Redesigning a nanobody against an SRPBCC domain-containing protein

The target is an SRPBCC domain-containing protein from Micrococcaceae.

Target sequence: MTDMPLFSHAPQDKPETDAQQPNTLVRVEAIVPVDILNACEGLVDYTDLWWPRNQRLSTDPEAQLVWDENSLFEIDEQGNVYLWGHNHGSEPPLKISILLENEAFPQHIATFTFTPHGAQSTRVDIRAEAPRPNHRITSSIWRDVLQSYSTFMGNRERAQRT

Starting nanobody, numbered sequentially along the chain: QVQLQESGGGLVQAGGSLRLSCAASGSISGISILGWYRQAPGKLRELVAAILGKGKILYADSVKGRFTISRDNAKNTVYLQMNSLKAEDTAVYYCNALKFTIDYEENYWGQGTQVTVSS

All structures and binding outcomes here are computed predictions, not measurements.

Q: What does S32Y+L58F+L98N+T101S do to affinity?

A: It sharply lowers predicted affinity. Originally, binder S32 hydrogen-bonds to target D68, L58 rests on target Q64 and I75, L98 covers target V81, and T101 makes a backbone hydrogen bond with target H86. The variant cannot be placed reliably, and no single replacement can be blamed. The starting nanobody remains the working design.

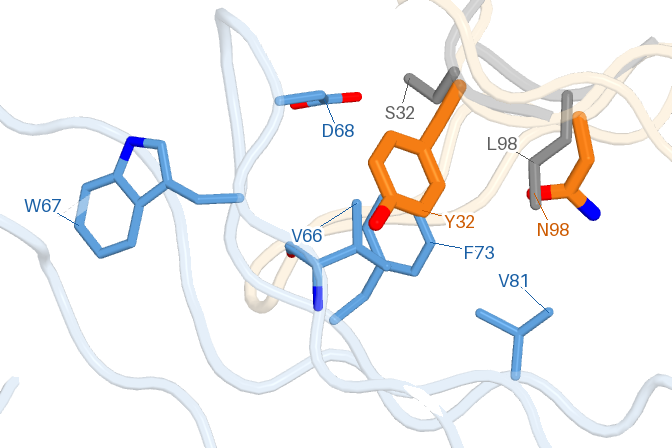
S32Y and L98N laid onto the earlier pose near target D68, F73 and V81, with old side chains gray, new ones orange and target residues blue. These views use one predicted model apiece and draw its polar contacts as dashes; some don't hold up in repeat predictions, and the text doesn't count them.

Q: Is S32H+K54F+L58Y+L98N a favourable change?

A: No, it is predicted to be strongly unfavourable. Binder K54 forms a salt bridge with target D45 and a hydrogen bond to the target's W67 backbone. Phenylalanine can do neither, which may contribute, but no dependable complex emerges to check this.

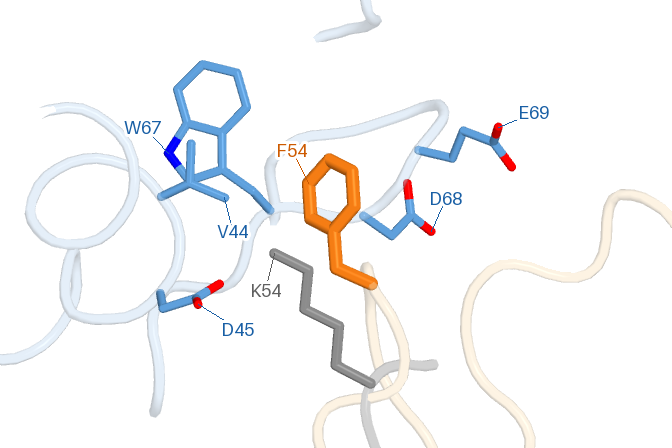
K54F near target D45 and W67.

Q: In brief, what follows from L98Q+I102F?

A: A predicted improvement. Binder I102, in the CDR3 loop, only grazes target H86 and N87, whereas phenylalanine lies against target H86 and L99. Its broad ring plausibly outweighs the lighter touch of binder Q98 on target V81, though neither replacement is tested alone. Both enter the working design.

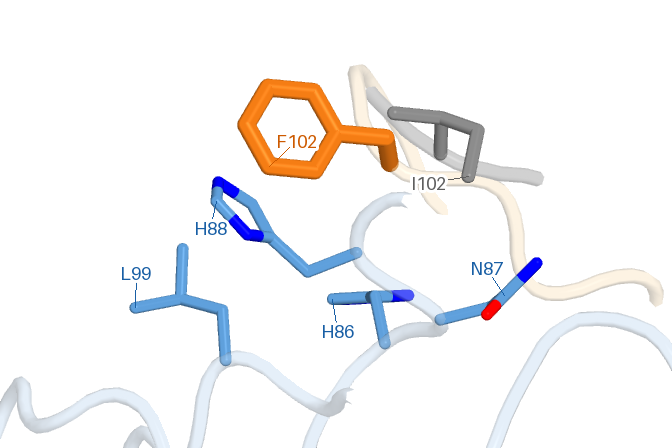
I102F near target H86, N87 and L99.

Q: How does Q98S+T101N affect affinity?

A: Predicted affinity falls, so the pair is dropped. The shorter binder S98 loses touch with target V81, while N101 keeps the backbone bond to target H86. Elsewhere, binder K56 loses its hydrogen bond to target Q64. New contacts, binder L52 on target I75 and a salt bridge from binder K64 to target E77, apparently do not compensate.

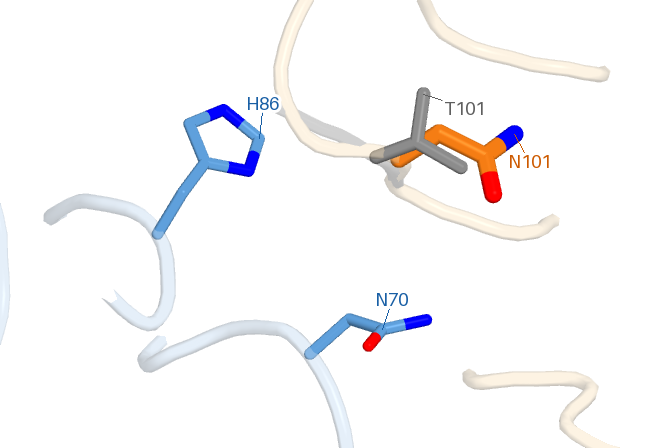
T101N near target N70 and H86.

Q: Does K54M+L58R+Q98M+F102Q favour binding?

A: No, modelled binding is far worse, with no trustworthy placement. The variant removes binder K54's charge near target D45, brings a charge beside nonpolar target I75, and takes the ring off target H86 and L99. Any of these could matter.

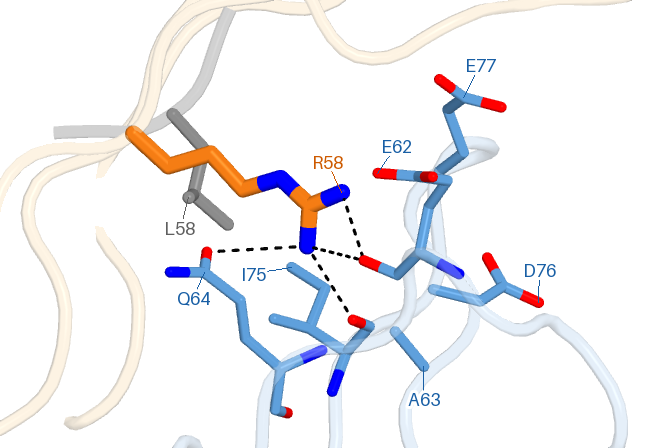
L58R near target Q64, I75 and E77.

Q: What is the short verdict on I33V+F100W+F102L+E105D?

A: A steep predicted decline. Binder I33 and F100 together cover a greasy target patch of F73, I75, V81 and L83, with binder E105 also leaning on L83 and binder F102 on target H86 and L99. Resizing them all may spoil the fit, but the variant's position is uncertain.

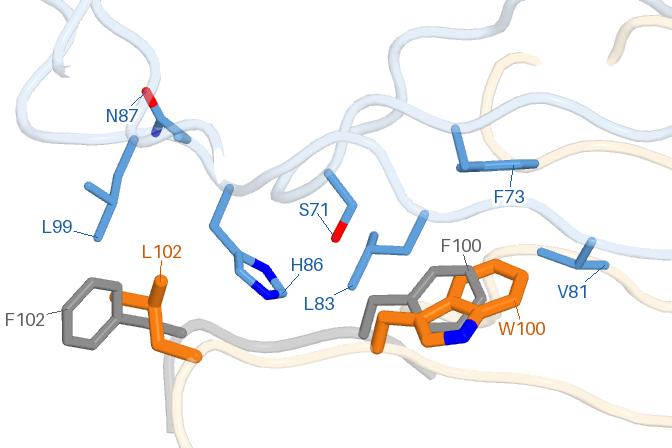
F100W and F102L near target F73, V81, L83, H86 and L99.

Q: What does L52W do to affinity?

A: It greatly lowers computed affinity. Binder L52, in CDR2, sits against target V66 on a strand. Tryptophan yields no convincing complex, perhaps because its rigid double ring needs more room than this spot offers.

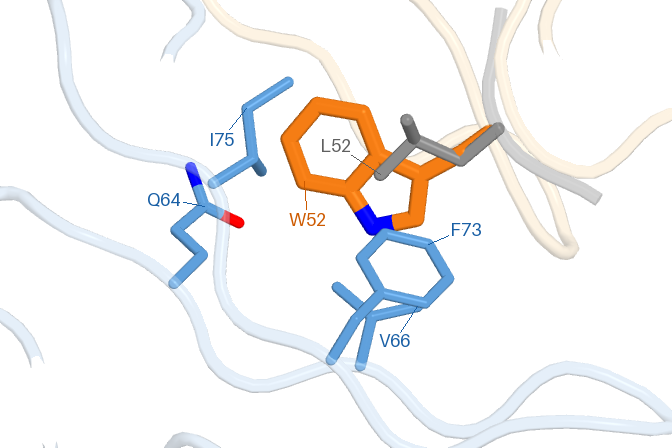
L52W near target Q64, V66, F73 and I75.

Q: Is L52M+E105F favourable?

A: No, the prediction is much worse and the binding geometry unresolved. Binder L52's contact with target V66 and binder E105's with target L83 are both at stake. The new side chains are hydrophobic, so matching greasy with greasy does not seem sufficient.

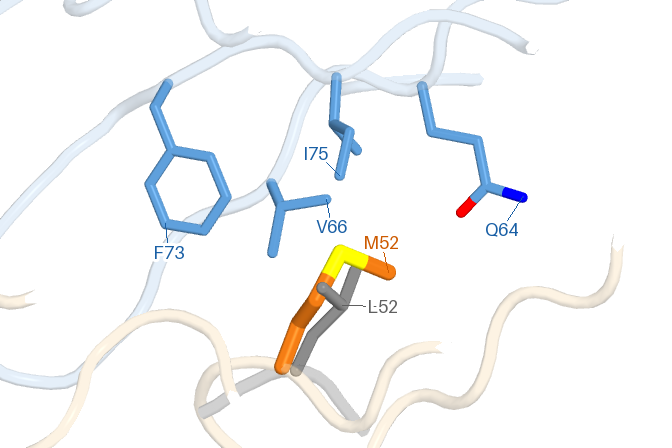
L52M near target V66, F73 and I75.

Q: What comes of G30F+S32G+I33T+T101V?

A: A large predicted decline. Glycine lacks the hydroxyl that binder S32 offers target D68, and threonine puts a polar group where binder I33 meets target F73, I75 and V81. Without a reliable structure, these remain suspects, alongside the other replacements.

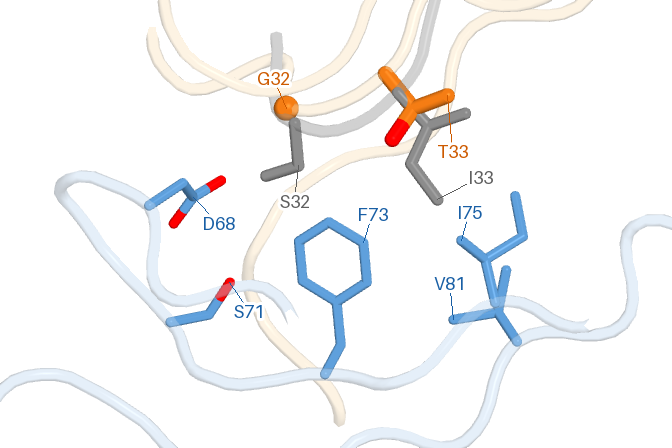
S32G and I33T laid onto the earlier pose near target D68, F73, I75 and V81.

Q: Where does S32N+I33L+F102Y+E105T take affinity?

A: Far down, by prediction. The variant alters the CDR1 residues facing target D68 and F73 together with the CDR3 residues facing target L83, H86 and L99. It finds no convincing position, leaving the cause open.

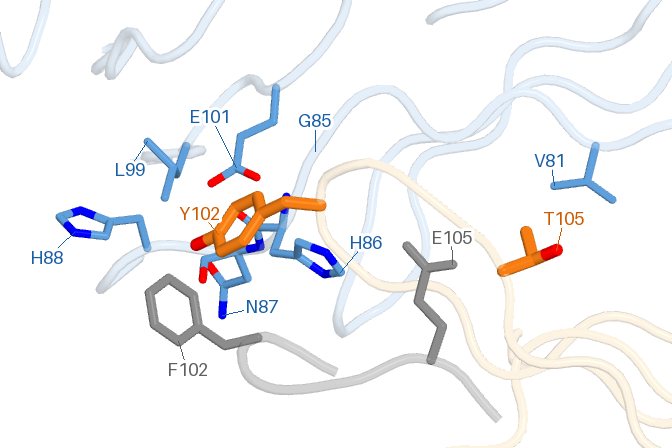
F102Y and E105T laid onto the earlier pose near target V81, H86 and L99.

Q: Would Q98V favour binding?

A: No, it is predicted to be very unfavourable, with no clear binding arrangement. Binder Q98 only brushes target V81, so its contacts do not explain the drop. Valine's branching close to the backbone might disturb the base of CDR3.

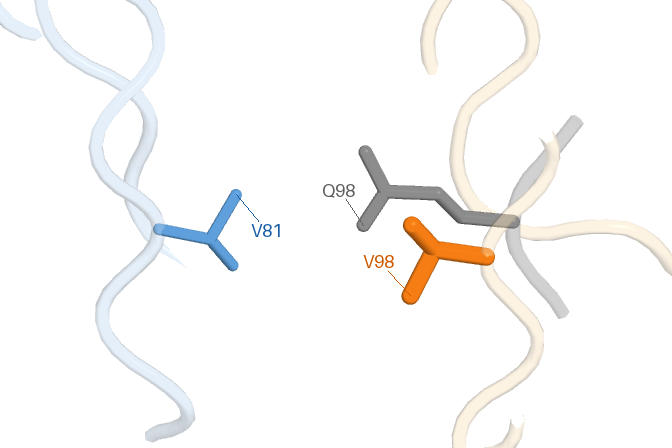
Q98V near target V81.

Q: Briefly, what is the consequence of L58M?

A: A computed improvement. Binder M58 keeps leucine's contacts with target Q64 and I75 and extends to target D76 and E77, while binder L52 also settles against Q64 and I75. A longer, flexible, uncharged chain seems to follow this surface better. L58M joins L98Q+I102F in the working design.

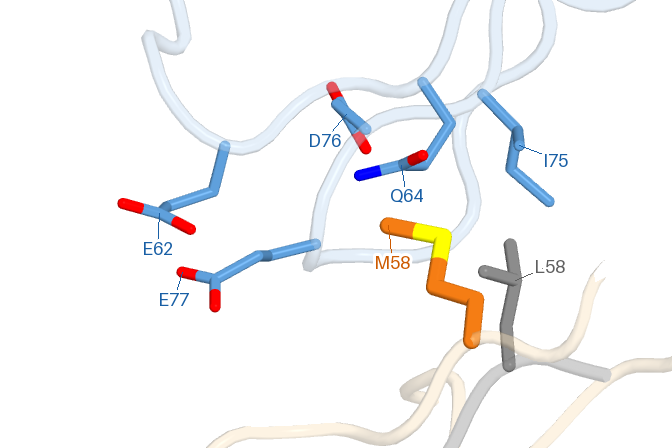
L58M near target Q64, I75, D76 and E77.

Q: What happens to affinity with G53N+F102Y?

A: It drops in the prediction. Binder N53 presses on target D68, which glycine only skimmed, but Y102 keeps target L99 while losing H86. The backbone bond between binder L47 and target Q78 also disappears, suggesting that added bulk shifts the nanobody.

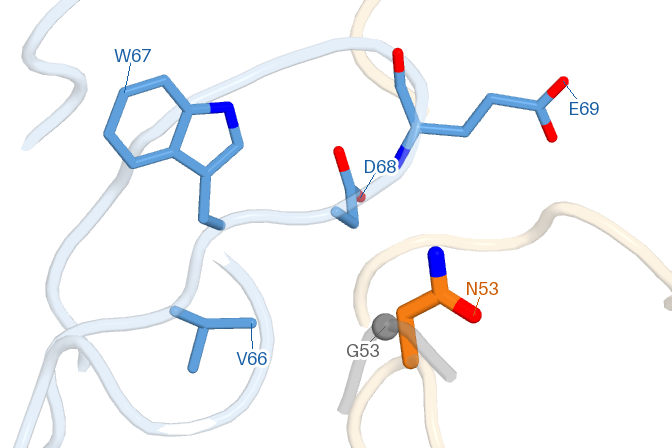
G53N near target V66 and D68.

Q: Is F100W favourable on its own?

A: No, expected binding is far weaker. Binder F100 nestles among target S71, F73, V81 and L83, and tryptophan retains only V81 and L83. The larger ring apparently cannot sit the same way, so it reaches less of the patch.

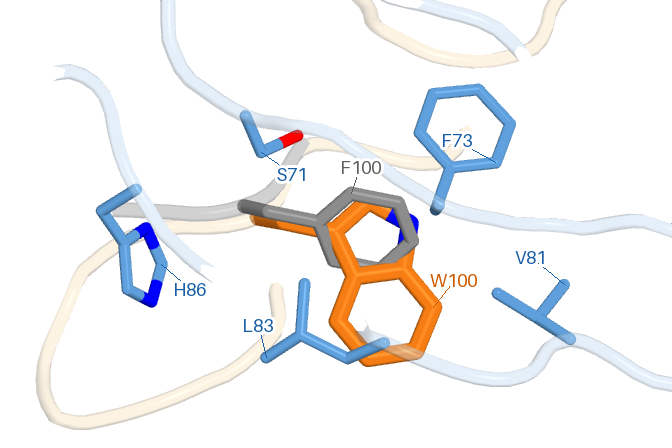
F100W near target S71, F73, V81 and L83.

Q: How would you sum up S32N+M58K+T101S+F102I?

A: Little predicted change, so the working design stands. Binder N32 adds a hydrogen bond to target N70. Binder K58 leaves target Q64 but gains a salt bridge to target E77 and a bond to the target's E62 backbone. Meanwhile, binder S101 loses the bond to target H86, and I102 misses target L99. Gains and losses may cancel.

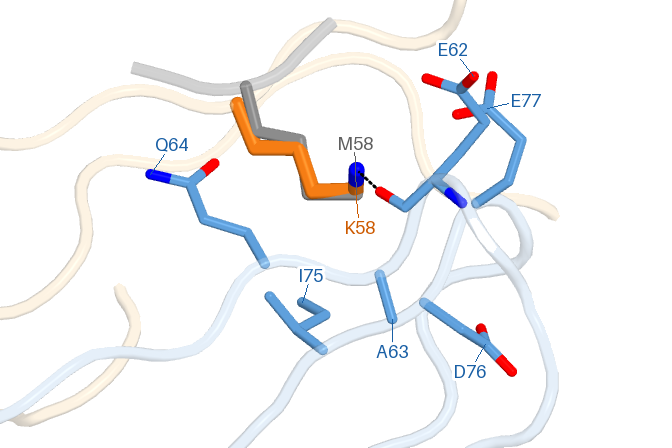
M58K near target E62, I75 and E77.

Q: What does K99F do to affinity?

A: It leaves predicted affinity about the same and is not kept. Neither side chain at binder position 99 holds a lasting contact with the target. Elsewhere, binder K54 gains a bond to the target's W67 backbone, while binder F100 slips off target S71.

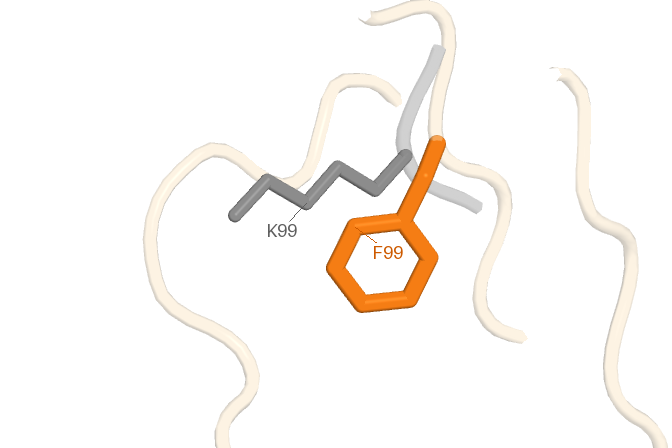
K99F, with no target residue close enough to draw.

Q: Is I31M+G55S+K99F+T101S a favourable change?

A: Yes, it is predicted to be favourable, and it becomes the working design. The contacts do not explain why. Binder positions 31 and 55 still make no stable contact, F99 just brushes target N70, and S101 keeps the backbone bond to target H86. Binder I33 even loses target I75 and V81, and binder L47 its backbone bond to target Q78. A change in loop shape is one possibility.

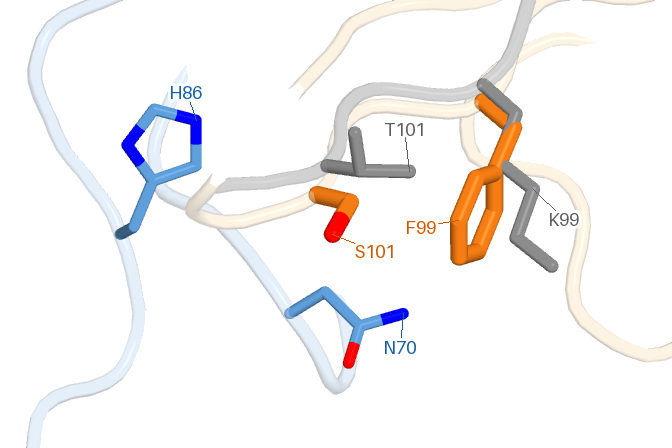
T101S and K99F near target N70 and H86.

The best design overall carries I31M+G55S+L58M+L98Q+K99F+T101S+I102F. It is predicted to bind far better than the starting nanobody, with a confidently modelled interface.

Final sequence: QVQLQESGGGLVQAGGSLRLSCAASGSISGMSILGWYRQAPGKLRELVAAILGKSKIMYADSVKGRFTISRDNAKNTVYLQMNSLKAEDTAVYYCNAQFFSFDYEENYWGQGTQVTVSS

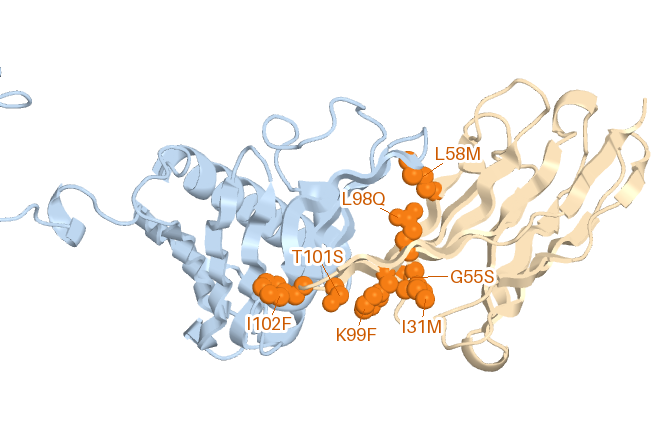
The final complex, with the target pale blue, the binder pale orange and side chains that differ from the start as orange spheres.

The predictions favour a binder that covers the target's hydrophobic strand surface with closely sized side chains. That means phenylalanine at binder position 100 on target F73, V81 and L83, leucine at 52 on target Q64, V66 and I75, and flexible methionine at 58 reaching from target Q64 and I75 to E77. Phenylalanine at 102 appears to suit target H86 and L99, though it is never tested alone. Binder I33 on target F73 and binder E105 on target L83 add to the cover. Polar support comes from a small hydrogen-bonding residue at binder position 32 facing target D68, binder Y37 bonding to the target's G79 backbone, and a backbone bond from binder position 101 to target H86.

The predictions argue most clearly against tryptophan at binder positions 52 or 100 and valine at 98. Changing several contact residues at once also usually fares badly, so they favour keeping the hydrophobic centre intact and making modest replacements around its edge.